Biochemist: The target is Enterocin A Immunity: MGIQNEICTDLLDELNIVKDSDETIMTLKVKNAINEIINRRSYPSHFTNDDIERDLKKLYSNIHDLALYDYNQIGAEGQTSHSSNGTSRTWKDREDCLKGVFAWAGF

The starting nanobody, numbered sequentially along the chain, is: QVQLQESGGGLVQAGGSLRLSCAASGSTSSIILMGWYRQAPGKQRELVAVIQDGGTVYADSVKGRFTISRDNAKNTVYLQMDSLRPEDTAVYYCNAFASTGGYFDYWGQGTQVTVSS

Structural biologist: Every structure and outcome here is computed from a prediction of the interface, and none is measured in a lab.

Biochemist: What does V50I do in the binder's CDR2?

Structural biologist: Predicted binding is greatly reduced. Val50 rests against the target's Leu28, and with isoleucine no reliable pose emerges. The edit adds just one carbon, which suggests a snug fit with little spare room.

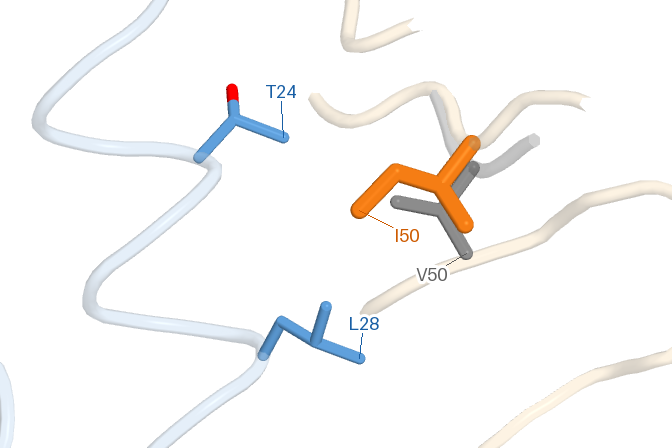
V50I beside target Thr24 and Leu28, with the old side chain in gray, the new one in orange and the target's residues in blue. Only one of the repeated predictions is pictured each time, with dashes for its possible hydrogen bonds; the text counts only contacts that most of the models share.

Biochemist: And D105L, in CDR3?

Structural biologist: Predicted affinity is far lower. Asp105 forms a salt bridge with target Lys31 and a hydrogen bond with Asn35. Leucine is similar in shape but can make neither, probably explaining why this mutant cannot be placed with confidence.

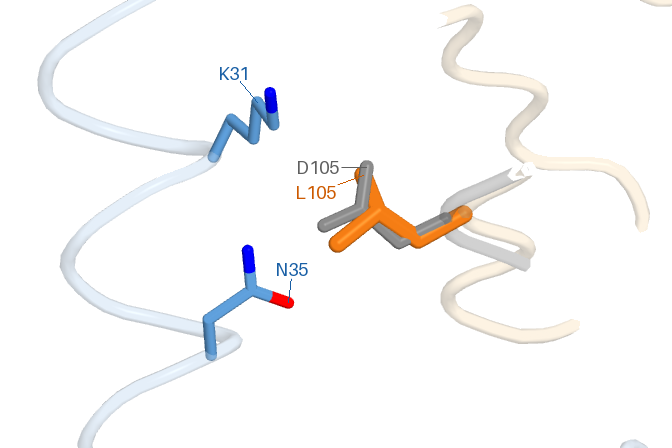
D105L laid onto the earlier pose, near target Lys31 and Asn35.

Biochemist: How does F97E fare, in the same loop?

Structural biologist: The calculation strongly disfavors it. Phe97 lies against target Lys31, while the glutamate mutant has no dependable pose. An acid might seem a natural partner for lysine, but this position appears to need a broad surface for packing.

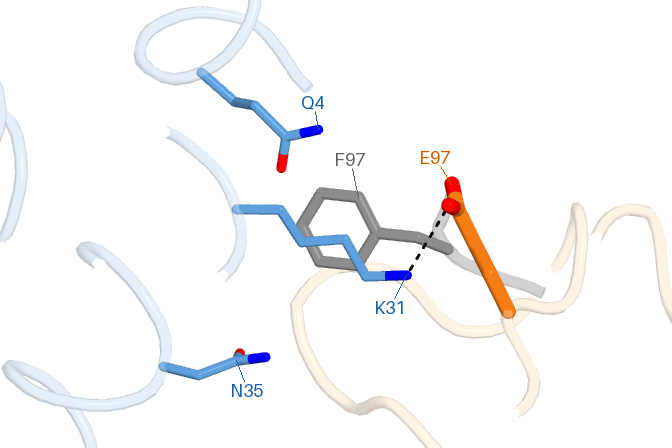
F97E with target Gln4, Lys31 and Asn35.

Biochemist: What about L33Y in CDR1?

Structural biologist: Predicted binding is weaker. Leu33 nestles against target Thr27 and Leu28. Tyrosine keeps the Leu28 contact and hydrogen-bonds to target Lys29, but the binder sits in a different pose. The ring may be too bulky for the original arrangement.

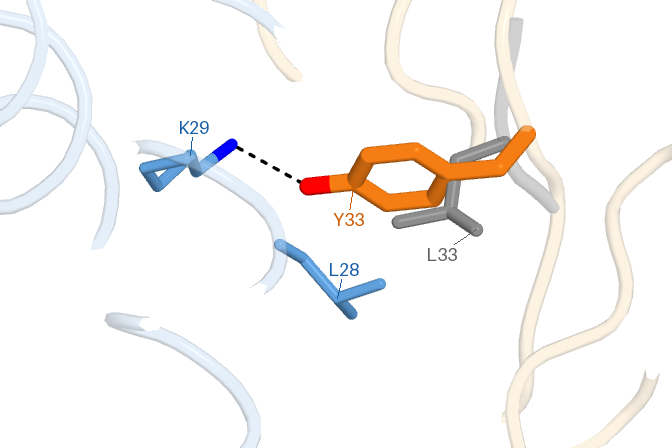
L33Y near target Leu28 and Lys29, with the old binder laid onto the new pose.

Biochemist: And glycine there, L33G?

Structural biologist: Predicted affinity is much lower. Glycine removes the side chain that covers target Thr27 and Leu28, and the docking becomes uncertain. Together with the tyrosine result, this suggests a space that needs filling by something about leucine's size.

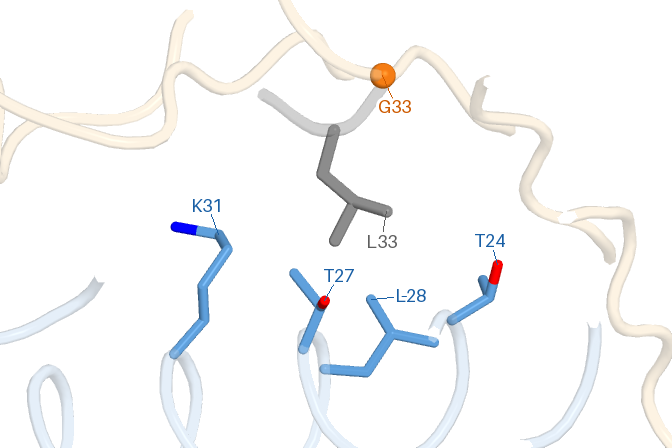
L33G with target Thr24, Thr27, Leu28 and Lys31.

Biochemist: What happens with D105R?

Structural biologist: Predicted binding is sharply reduced, and no trustworthy pose remains. Like leucine, arginine gives up the carboxylate that pairs with target Lys31 and Asn35. Its positive charge may also repel the lysine.

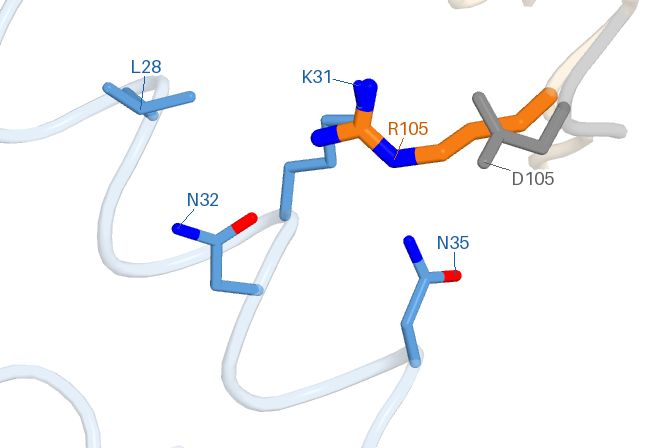
D105R laid onto the earlier pose, among target Leu28, Lys31, Asn32 and Asn35.

Biochemist: How about F97I?

Structural biologist: It is heavily disfavored by the calculation, which finds no convincing arrangement for the complex. Isoleucine is hydrophobic, but smaller than phenylalanine and branched. Since glutamate also fares poorly, I infer that packing against target Lys31 depends on a flat aromatic face.

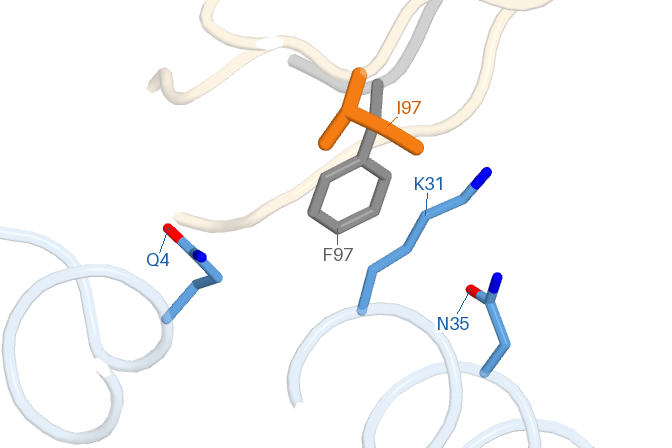
F97I laid onto the earlier pose, with target Gln4, Lys31 and Asn35.

Biochemist: In CDR2, what does Q52Y do?

Structural biologist: Predicted binding is far weaker. Gln52 both touches and hydrogen-bonds to target Thr24 and Thr27, whereas the tyrosine mutant has no well-defined pose. A rigid ring probably cannot reproduce the way a flexible amide meets those threonines. The starting design is still the incumbent.

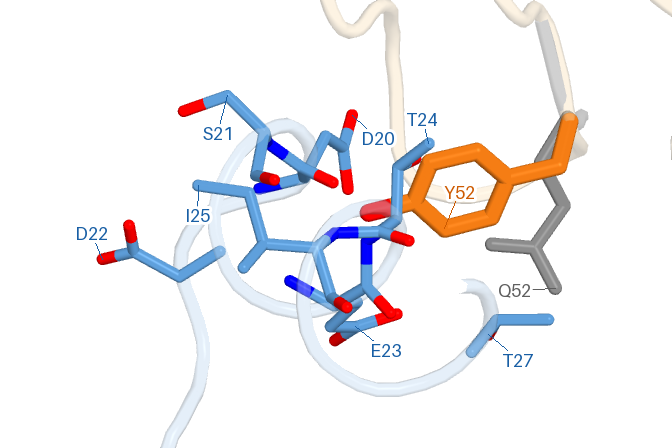
Q52Y laid onto the earlier pose, near target Asp20, Glu23, Thr24 and Thr27.

Biochemist: What about T100G in CDR3?

Structural biologist: Predicted binding is improved, and this mutant becomes the incumbent. Thr100 has no stable contact with the target, Gly100 only grazes target Asn49, and the binder's Val50 loses its packing on Leu28. The contacts don't explain the gain, though glycine may let the loop bend more comfortably.

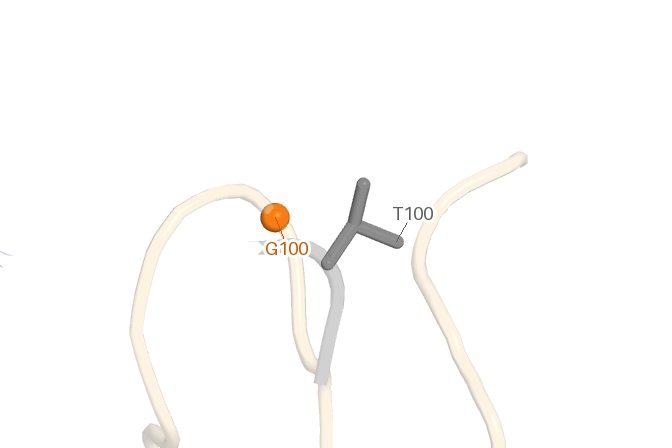
T100G with the old binder laid onto the new pose and no target residue close enough to draw.

Biochemist: On top of that, F104A?

Structural biologist: Predicted affinity is higher, so the edit is carried forward. Phe104 leans on target Asn49, and alanine makes no lasting contact. Instead, the backbones of binder Gly100 and Gly102 hydrogen-bond to Asn49, although framework Tyr37 loses its bond to target Lys31. Removing the ring may let the loop itself approach the asparagine.

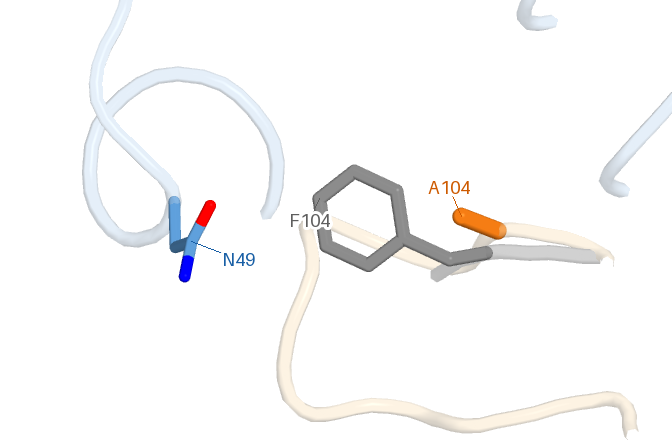
F104A beside target Asn49.

Biochemist: With both in place, what does F97W do?

Structural biologist: The calculation favors it, giving a new incumbent. Where phenylalanine packs only against target Lys31, tryptophan also reaches Gln4 and Ile34 and hydrogen-bonds to Asn35. Binder Leu33 gains packing on Thr27 and Lys31, while hydrogen bonds from Gly100 to target Asn49 and from Tyr103 to the target's Ile3 backbone disappear. The larger ring, with its NH donor, seems to extend the aromatic surface that glutamate and isoleucine take away.

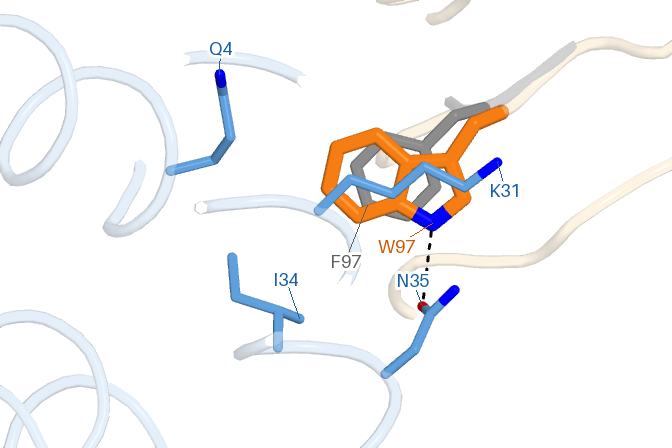
F97W among target Gln4, Lys31, Ile34 and Asn35.

Biochemist: How does G55L in CDR2 compare with that incumbent?

Structural biologist: Predicted binding is reduced. Gly55 just brushes target Asp20 and Thr24, whereas leucine presses against Asp20 and Glu23. Binder Gln52 stops packing on Thr24, although Gly100 regains its bond to Asn49. A greasy side chain is probably a poor match for this acidic patch, and it may disturb the loop.

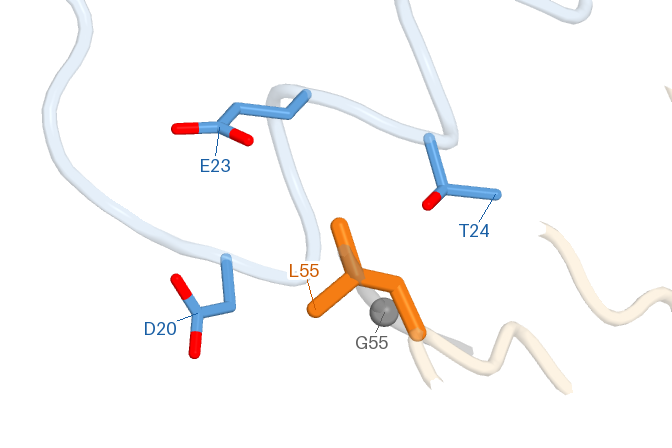
G55L near target Asp20, Glu23 and Thr24.

Biochemist: And D105G?

Structural biologist: Predicted affinity is much lower. The links to target Lys31 and Asn35 vanish, and glycine offers no persistent contact. Binder Asn95 picks up a hydrogen bond to Lys31, but Trp97 shifts toward target Thr27 and Val30 and loses its own bond to Asn35. Leucine, arginine and glycine all lack the carboxylate, so that is the likely common cause.

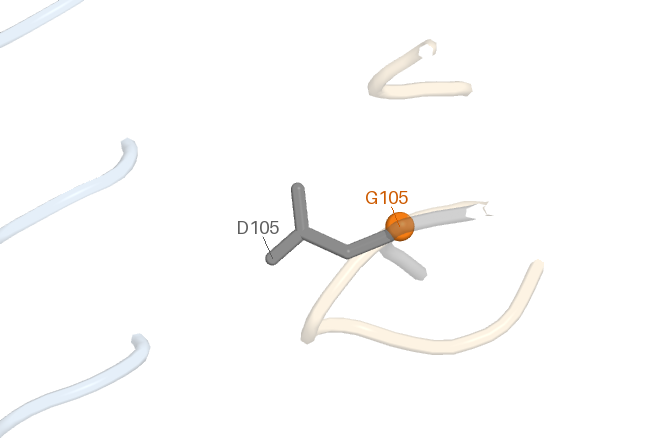
D105G with the old binder laid onto the new pose and no target residue near enough to show.

Biochemist: What does Y103F do in CDR3?

Structural biologist: It makes predicted binding far weaker. Tyr103 sits among target Ile3, Gln4, Ile34, Ile38, Glu53 and Leu56, and hydrogen-bonds to Glu53. Phenylalanine keeps much of the packing but loses that bond and the contacts with Gln4 and Ile38. Binder Ile32 also leaves Gln4, and Trp97 loses its bond to Asn35. The hydroxyl appears to anchor the ring, and perhaps its surroundings, in a largely hydrophobic site.

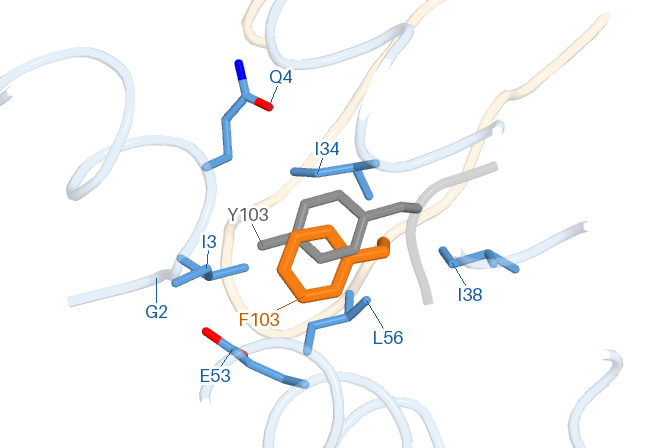
Y103F among target Ile3, Gln4, Ile34, Ile38, Glu53 and Leu56.

Biochemist: In CDR1, how does L33S fare?

Structural biologist: The calculation disfavors it by a wide margin. In the incumbent, Leu33 covers target Thr27, Leu28 and Lys31, and serine holds on to none of them. Binder Gln52 loses its hydrogen bond to Thr24 as well. As with glycine and tyrosine, the inference is that a medium-sized aliphatic side chain fits this spot.

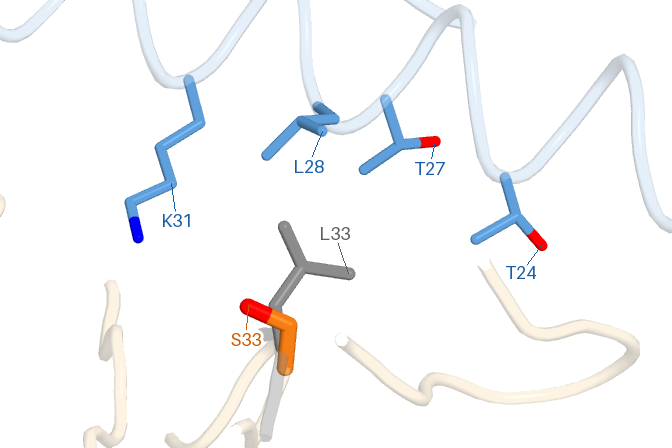
L33S with target Thr24, Thr27, Leu28 and Lys31.

Biochemist: What about V57Q in CDR2?

Structural biologist: Predicted affinity is lower. Val57 lies against target Thr24, Ile25 and Leu28, and glutamine keeps the first two but not Leu28. Binder Gln52 loses packing on Thr24, and Trp97 swaps its hydrogen bond from Asn35 to Gln4. A compact nonpolar side chain seems better suited to this mostly hydrophobic stretch of helix.

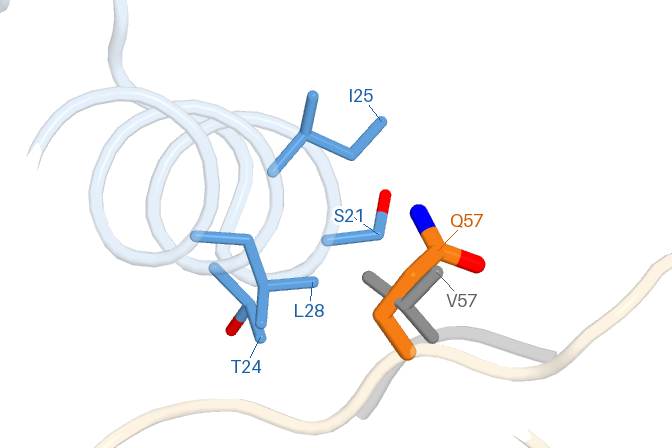
V57Q near target Thr24, Ile25 and Leu28.

Biochemist: And its neighbor, T56V?

Structural biologist: Predicted binding is essentially unchanged, so the incumbent stays. Threonine and valine have similar shapes, and both only skim target Ser21 and Thr24, which suggests the hydroxyl matters little. The backbone bond from binder Gly100 to target Asn49 returns without evident benefit.

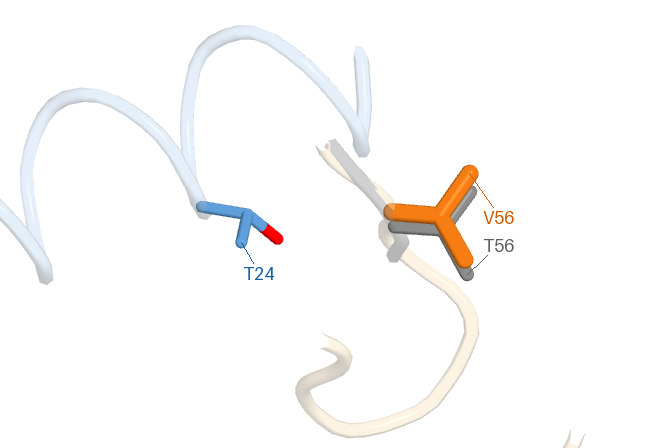
T56V beside target Thr24.

Biochemist: What does A98S do in CDR3?

Structural biologist: The calculation is indifferent to it, and the edit is not kept. Neither alanine nor serine has a consistent target contact, so the added hydroxyl probably has little to act on. Again, binder Gly100 bonds to target Asn49 to no clear effect.

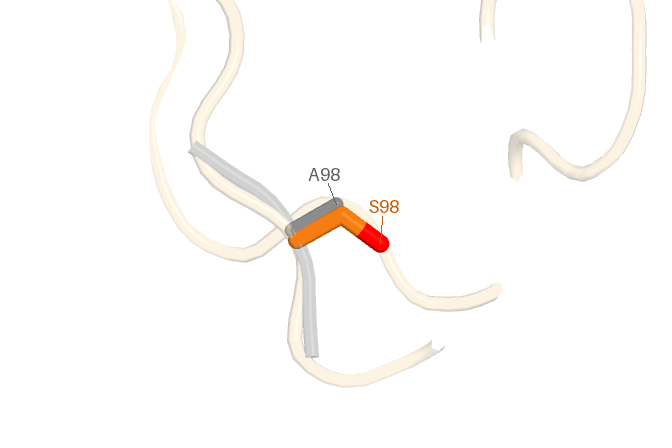
A98S, with no target residue close enough to draw.

Biochemist: And G101D?

Structural biologist: Predicted affinity is about the same, and the incumbent stands. The backbone of Gly101 hydrogen-bonds to target Asn49, while aspartate makes only glancing contact with it. That particular bond appears dispensable.

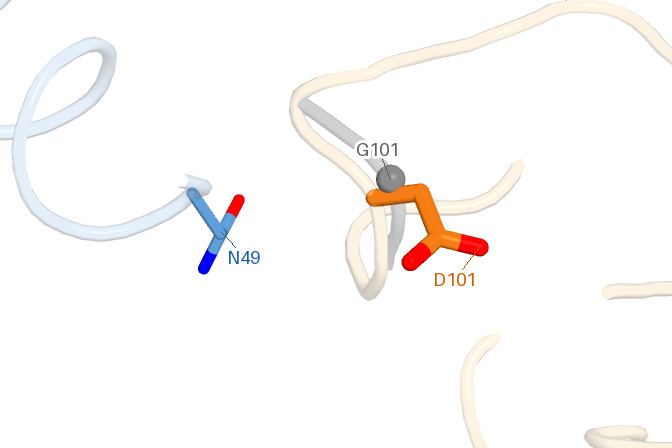
G101D beside target Asn49.

Biochemist: Which design comes out best overall?

Structural biologist: The one carrying F97W/T100G/F104A, all in CDR3. Its predicted binding is far stronger than that of the starting design, and its interface is modelled with confidence.

Its sequence is: QVQLQESGGGLVQAGGSLRLSCAASGSTSSIILMGWYRQAPGKQRELVAVIQDGGTVYADSVKGRFTISRDNAKNTVYLQMDSLRPEDTAVYYCNAWASGGGYADYWGQGTQVTVSS

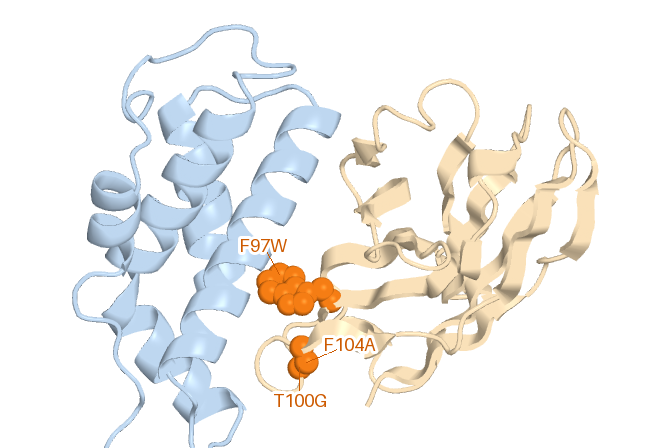
The whole final complex, with the target in pale blue, the binder in pale orange and the side chains that differ from the start as orange spheres.

Biochemist: So what does this target want from a binder?

Structural biologist: The predictions favor an interface centered on the target helix that carries Thr24, Leu28, Lys31 and Asn35. In CDR3, they favor aspartate at 105 to pair with Lys31 and Asn35, and a large aromatic at 97, with tryptophan the best of those tried. Position 103 calls for tyrosine, whose ring sits among target Ile3, Ile34, Ile38 and Leu56 while its hydroxyl can engage Glu53.

Around target Leu28, they favor closely fitted aliphatic side chains: the binder's Leu33, Val50 and Val57. Binder Gln52 supplies an amide for Thr24 and Thr27. Near target Asn49, small residues are preferred, with glycine at binder position 100 and alanine at 104, apparently letting the loop's backbone make the contact. Binder positions 56, 98 and 101 tolerate the edits tried.

The changes to avoid in the binder are losing the charge at 105, the ring at 97 or the hydroxyl at 103, and shrinking Leu33. The predictions also weigh against extra bulk at 33, 50 or 52, a long polar side chain at 57, and a large hydrophobic one at 55, facing the target's acidic Asp20 and Glu23.